# Reading a minibinder interface on a PTS subunit IIA

A histidine, one helical turn from a second histidine, marked the site studied here, offering a ring for both packing and hydrogen bonding. It belonged to the target, subunit IIA of a PTS lactose/cellobiose transporter from Eubacteriales.

Target sequence: MDETKYSGAFQIIMNAGNSKSAALMAIEAAKDGDFAEADERLREAETEMRAAHQAQIDMIQQEAAGNSVDVNIILVHAQDHLTMAILAKDLAEQFVELYRQMSEMKQQMKQGNDTN

Starting binder, 72 residues: SIDETTQIFIAETKRVIKITKALLKMWIAAGKDSKFSKIFIKHLKQQIKDLKKMLKFGKSLEKFVKQLIANQ

Every structure and outcome below was computed, and none was measured.

The binder laid two helices across the target. Its first helix ran from a largely nonpolar patch around target L91, F95 and L98, past M84, to the histidine H77. Its second ran back past target H81, K20 and I27 to Y99 and M102. Each mutant was compared with the reference, meaning the best design up to that point.

## 1. L61M

Binder L61, in the second helix, rested against target I27, L91 and F95. The L61M mutant was predicted to lose affinity for the target. Methionine kept only the contact with F95, suggesting that branched leucine filled this junction better than a slender, flexible chain.

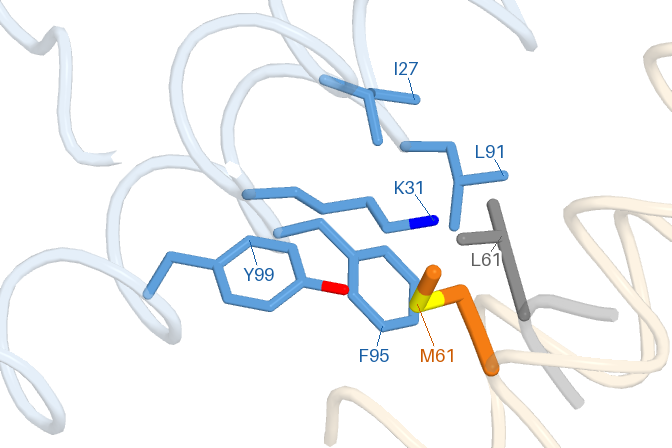
L61M is shown near target I27, L91 and F95, with the old side chain gray, the new one orange and target residues blue. Only one of the repeated predictions is pictured each time, with dashes for its possible hydrogen bonds; some don't hold up in repeat predictions, and the text doesn't count them.

## 2. L44S+Q47H

In the binder's second helix, L44 grazed target H77, while Q47 lay against target H81 and hydrogen-bonded to it. Incorporating L44S+Q47H reduced the predicted affinity. The mutant could not be placed reliably on the target, so its contacts were unknown, and neither substitution could be blamed alone.

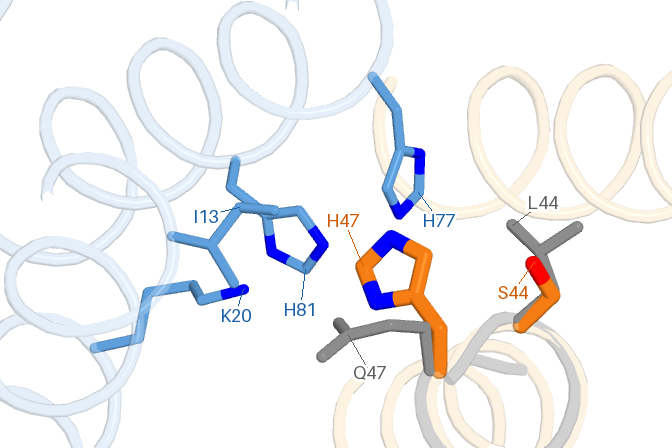
L44S+Q47H is laid onto the earlier design's pose, near target H77 and H81.

## 3. I2A

Binder I2, at the start of the first helix, nestled among target Q94, F95 and L98. Bearing I2A, the binder was expected to bind far less strongly. No dependable binding geometry emerged, but alanine was plausibly too short to cover this patch.

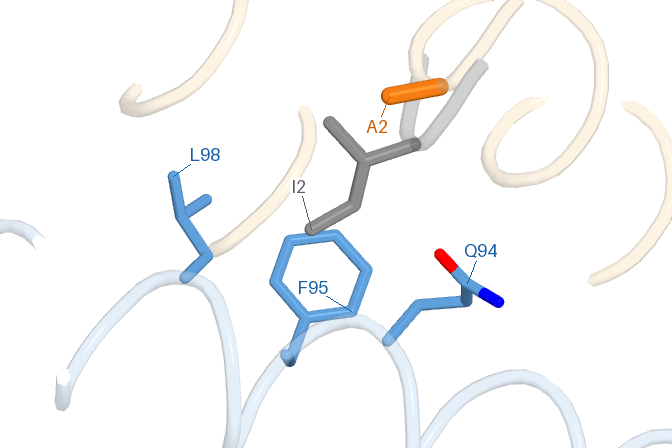
I2A is shown beside target Q94, F95 and L98.

## 4. I19R

Binder I19, in the first helix, made only marginal contact with target D80. In the predictions, I19R appeared to boost binding, and this mutant became the reference.

R19 formed a salt bridge with D80. Elsewhere, binder K32 gained a salt bridge with target D70, and binder F40 met target H77. A polar side chain probably suited the neighbourhood of a carboxylate better than a hydrocarbon did.

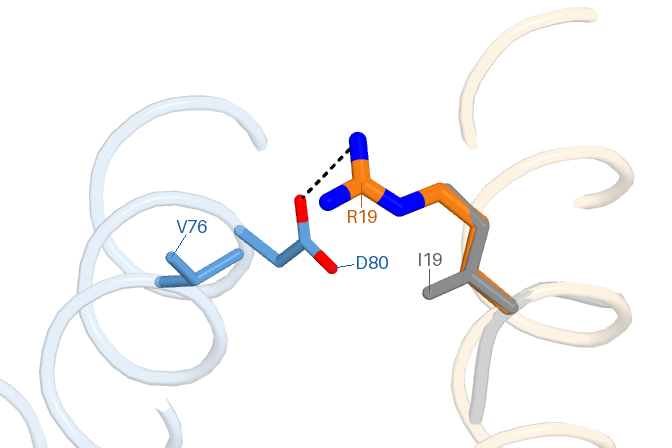
I19R is shown with target V76 and D80.

## 5. V16D

Binder V16, midway along the first helix, sat against target D80 and M84. Modelled binding deteriorated sharply after V16D.

D16 still touched M84 and formed a salt bridge with target K20, but the binder shifted. It picked up contacts with target F10, H81 and F95, while binder I2 lost its packing and backbone hydrogen bond to target Q94, and binder T5 left target D90. Repulsion from D80 and the cost of burying a charge may have outweighed the new ion pair.

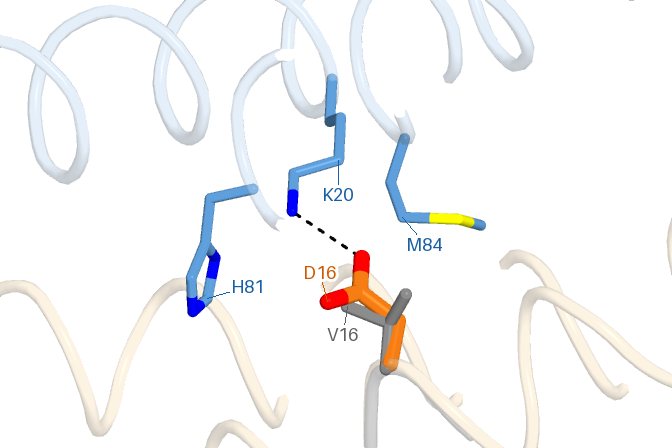
V16D is shown near target K20, H81 and M84, with the old binder laid onto the new pose.

## 6. F64L

Binder F64, late in the second helix, leaned on target Y99 and M102. Set against the reference, the F64L mutant was inferior in predicted binding. Leucine touched target F95 and Y99 but no longer M102, so the reach of the aromatic ring seemed useful.

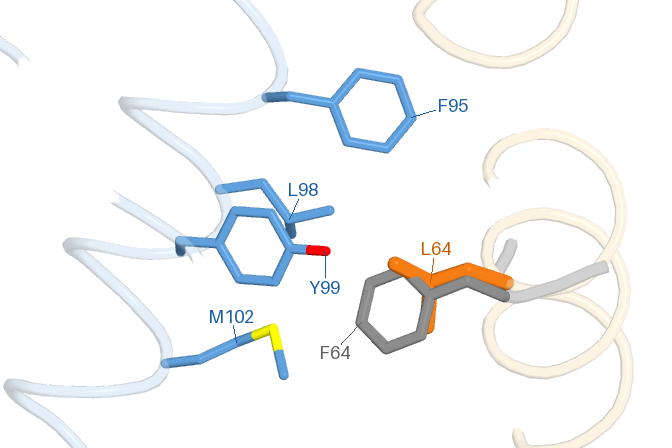
F64L is shown among target F95, L98, Y99 and M102.

## 7. F9I

Binder F9, in the first helix, fitted against target M84, L87, A88 and L91. The F9I mutant was predicted to lose a great deal of affinity, and its placement was uncertain. A small residue such as A88 can leave a hollow between larger neighbours, which a ring probably filled better than the shorter, β-branched isoleucine.

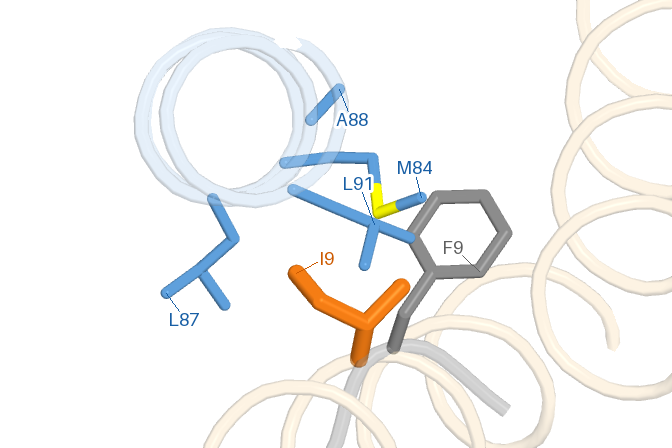
F9I is shown with target M84, L87, A88 and L91.

## 8. Q47T

Binder Q47 still made both a packing contact and a hydrogen bond with target H81. Incorporating Q47T boosted the computed affinity, and the substitution joined I19R in the reference.

Threonine stayed against H81 without the hydrogen bond, and binder E12 gained a contact with target T83. A compact side chain may have been cheaper to hold still than flexible glutamine, whose hydrogen bond also had to compete with water.

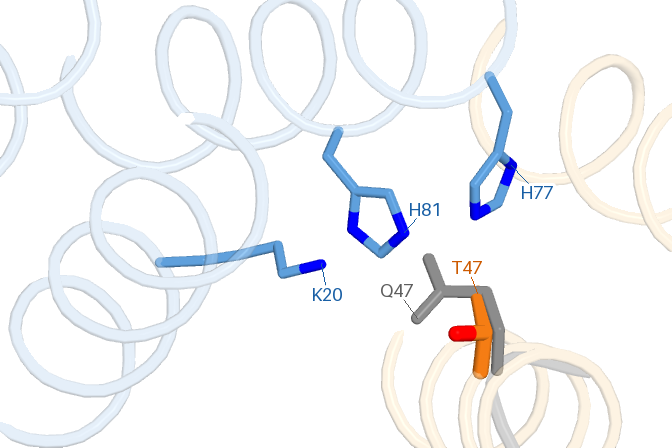
Q47T is shown near target K20, H77 and H81.

## 9. T6D+H43L

Binder T6, in the first helix, brushed target L91 and F95. Binder H43, in the second, contacted target F10 and I13 and hydrogen-bonded to H77. Bearing T6D+H43L, the binder was predicted to bind much less strongly.

The complex was too uncertain to read. A charge beside the nonpolar patch could have been responsible, as could leucine's inability to form the side-chain hydrogen bond, but the two were not separated.

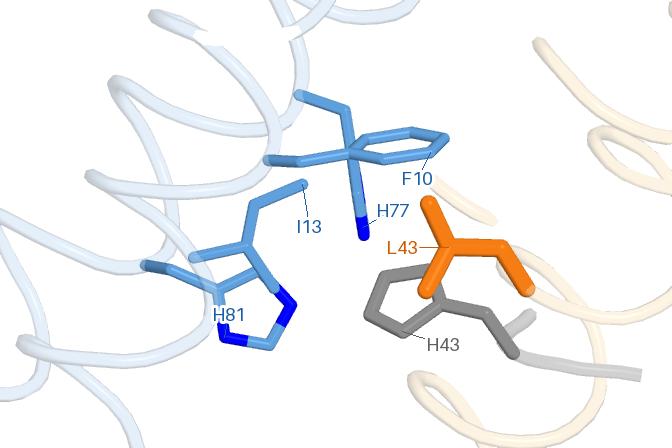
H43L is shown with target F10, I13, H77 and H81.

## 10. E12W

Binder E12, in the first helix, lay across target T83, M84 and L87. E12W appeared neutral in the predictions and was not carried forward. Tryptophan touched T83 and L87 but not M84, so its extra bulk apparently found no additional pocket.

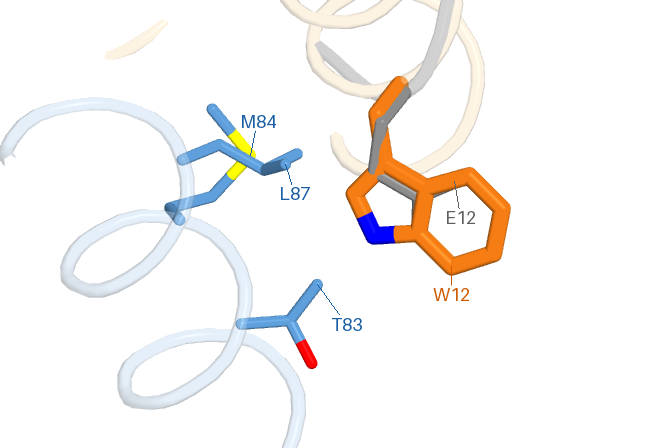
E12W is shown beside target T83, M84 and L87.

## 11. R19N

Binder R19 held the salt bridge to target D80. Predicted binding remained comparable after R19N, and the reference kept arginine.

Asparagine scarcely reached D80, and binder E12 lost its contact with target T83. The salt bridge therefore looked dispensable. The earlier gain from I19R may have owed more to replacing isoleucine with a polar residue than to charge pairing.

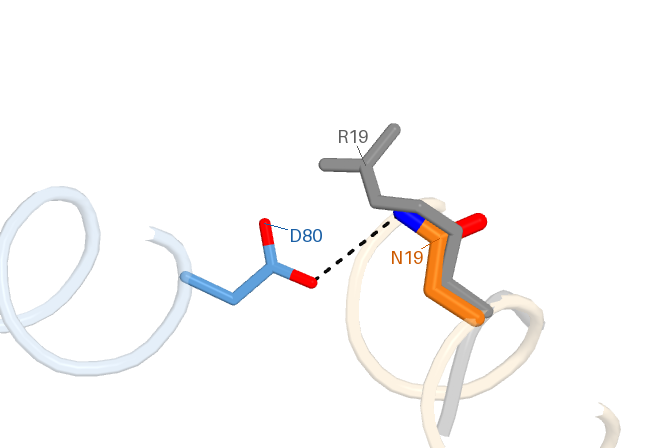
R19N is shown with target D80.

## 12. W27F

Binder W27, near the end of the first helix, rested on target D70. Compared with the reference, the W27F mutant had inferior computed binding.

Phenylalanine touched target D70 and I73, and nearby binder R19, L23 and M26 gained packing. Farther away, binder I8, E12 and T47 lost contact with target L87, T83 and H81, respectively. A closer fit at one end may have loosened the rest.

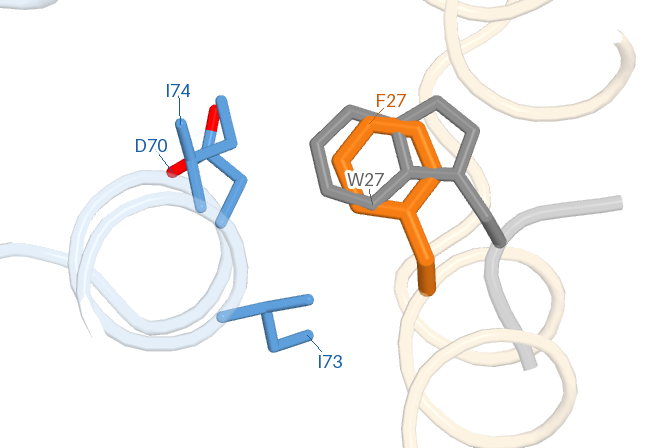
W27F is shown near target D70, I73 and I74.

## 13. K32D+M54D

Binder K32, in the loop between the helices, formed a salt bridge with target D70, while binder M54, in the second helix, lay against target K20. The K32D+M54D mutant was predicted to gain affinity, and both substitutions entered the reference.

D54 kept the packing against K20 and added a salt bridge to it. D32 only skimmed target M1, and binder T13 lost contact with target M84. The new ion pair was a plausible source of the gain, although neither substitution was tested alone.

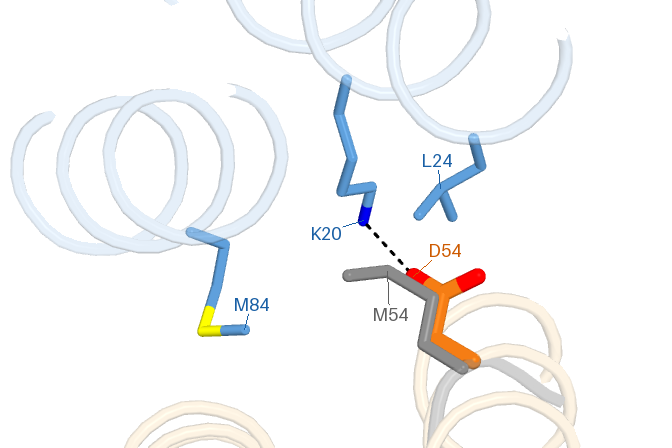
M54D is shown with target K20, L24 and M84.

## 14. D3L

Binder D3, early in the first helix, had no consistent contact with the target. Incorporating D3L left the expected affinity essentially unaltered, and the reference stood.

Leucine found no steady partner either, which probably explained the tolerance. Elsewhere, binder T6 gained packing with target L91, while binder I2 lost its backbone hydrogen bond to target Q94 and binder D54 its packing with target K20.

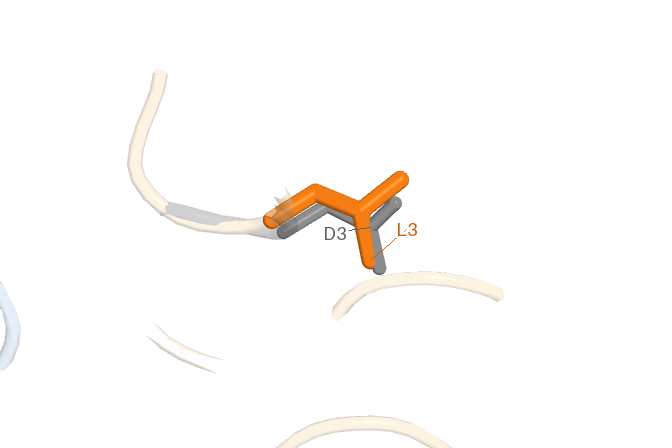
D3L is shown with no target residue close enough to draw.

## 15. H43Y+F57M

In the second helix, binder H43 touched target I13 and H77 and hydrogen-bonded to H77 and H81. Binder F57 covered target L24, I27 and E28. Bearing H43Y+F57M, the binder was modelled to bind with about the same strength, and the pair was not retained.

Both new side chains reproduced their predecessors' contacts, suggesting that they did similar jobs. Other packing was redistributed, with gains at target M84 and L24 and losses at H77, H81 and K20.

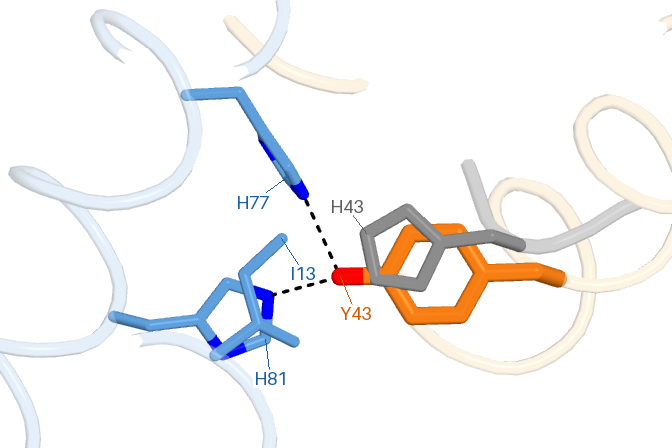
H43Y is shown beside target I13, H77 and H81.

## 16. F57L

Binder F57, spanning target L24, I27 and E28, was next changed alone. F57L appeared neutral for predicted binding, and phenylalanine stayed.

Leucine retained only L24. Binder D54 moved its packing from target K20 to L24, and binder H43 lost target I13. An aromatic ring thus seemed unnecessary at position 57.

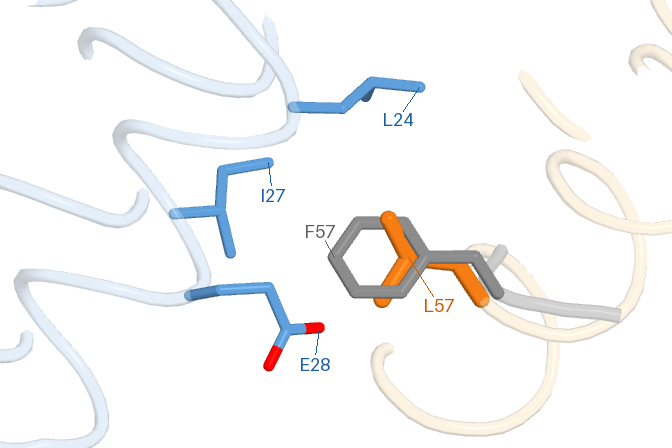
F57L is shown with target L24, I27 and E28.

## 17. W27F

In the reference that now carried K32D+M54D, binder W27 lay against target I74. Computed binding remained comparable after W27F, and tryptophan was kept.

F27 made no lasting target contact, so the contacts did not readily explain its tolerance. The same substitution had been unfavorable earlier, suggesting that its effect depended on the surrounding sequence.

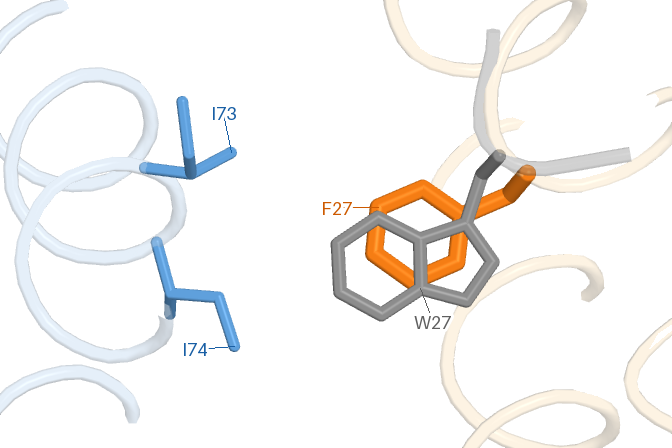
W27F is shown near target I73 and I74.

## The resulting design and the target's preferences

The best design overall carried I19R+K32D+Q47T+M54D. It ranked far above the start in predicted binding, and its interface was modelled with confidence.

Final sequence: SIDETTQIFIAETKRVIKRTKALLKMWIAAGDDSKFSKIFIKHLKQTIKDLKKDLKFGKSLEKFVKQLIANQ

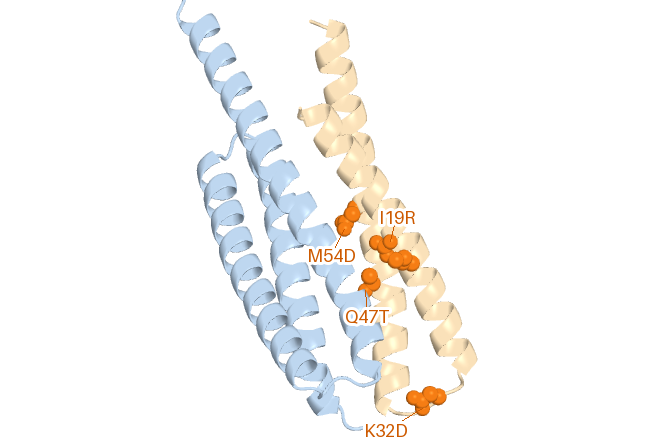
The final complex is shown with the target pale blue, the binder pale orange and side chains that differ from the start as orange spheres.

The predictions favored substantial hydrophobic side chains against the target surface from M84 to M102: isoleucine at binder position 2, phenylalanine at 9 and 64, and leucine at 61. Shrinking I2 or F9 was especially costly, and even conservative replacements at 61 and 64 lost ground.

Around target H77, D80 and H81, they favored valine over aspartate at binder position 16, a polar residue at 19 and compact threonine at 47. Paired substitutions gave more tentative support to a hydrogen-bonding ring at 43, and to aspartate at 54, facing target K20, together with aspartate at 32. Binder positions 3, 12 and 57 tolerated the replacements tried, while tryptophan was the safer residue at 27.

The changes to avoid, by these predictions, were trimming the hydrophobic anchors, placing an acid at binder position 16 beside target D80, and combining an acid at binder position 6 with leucine at 43.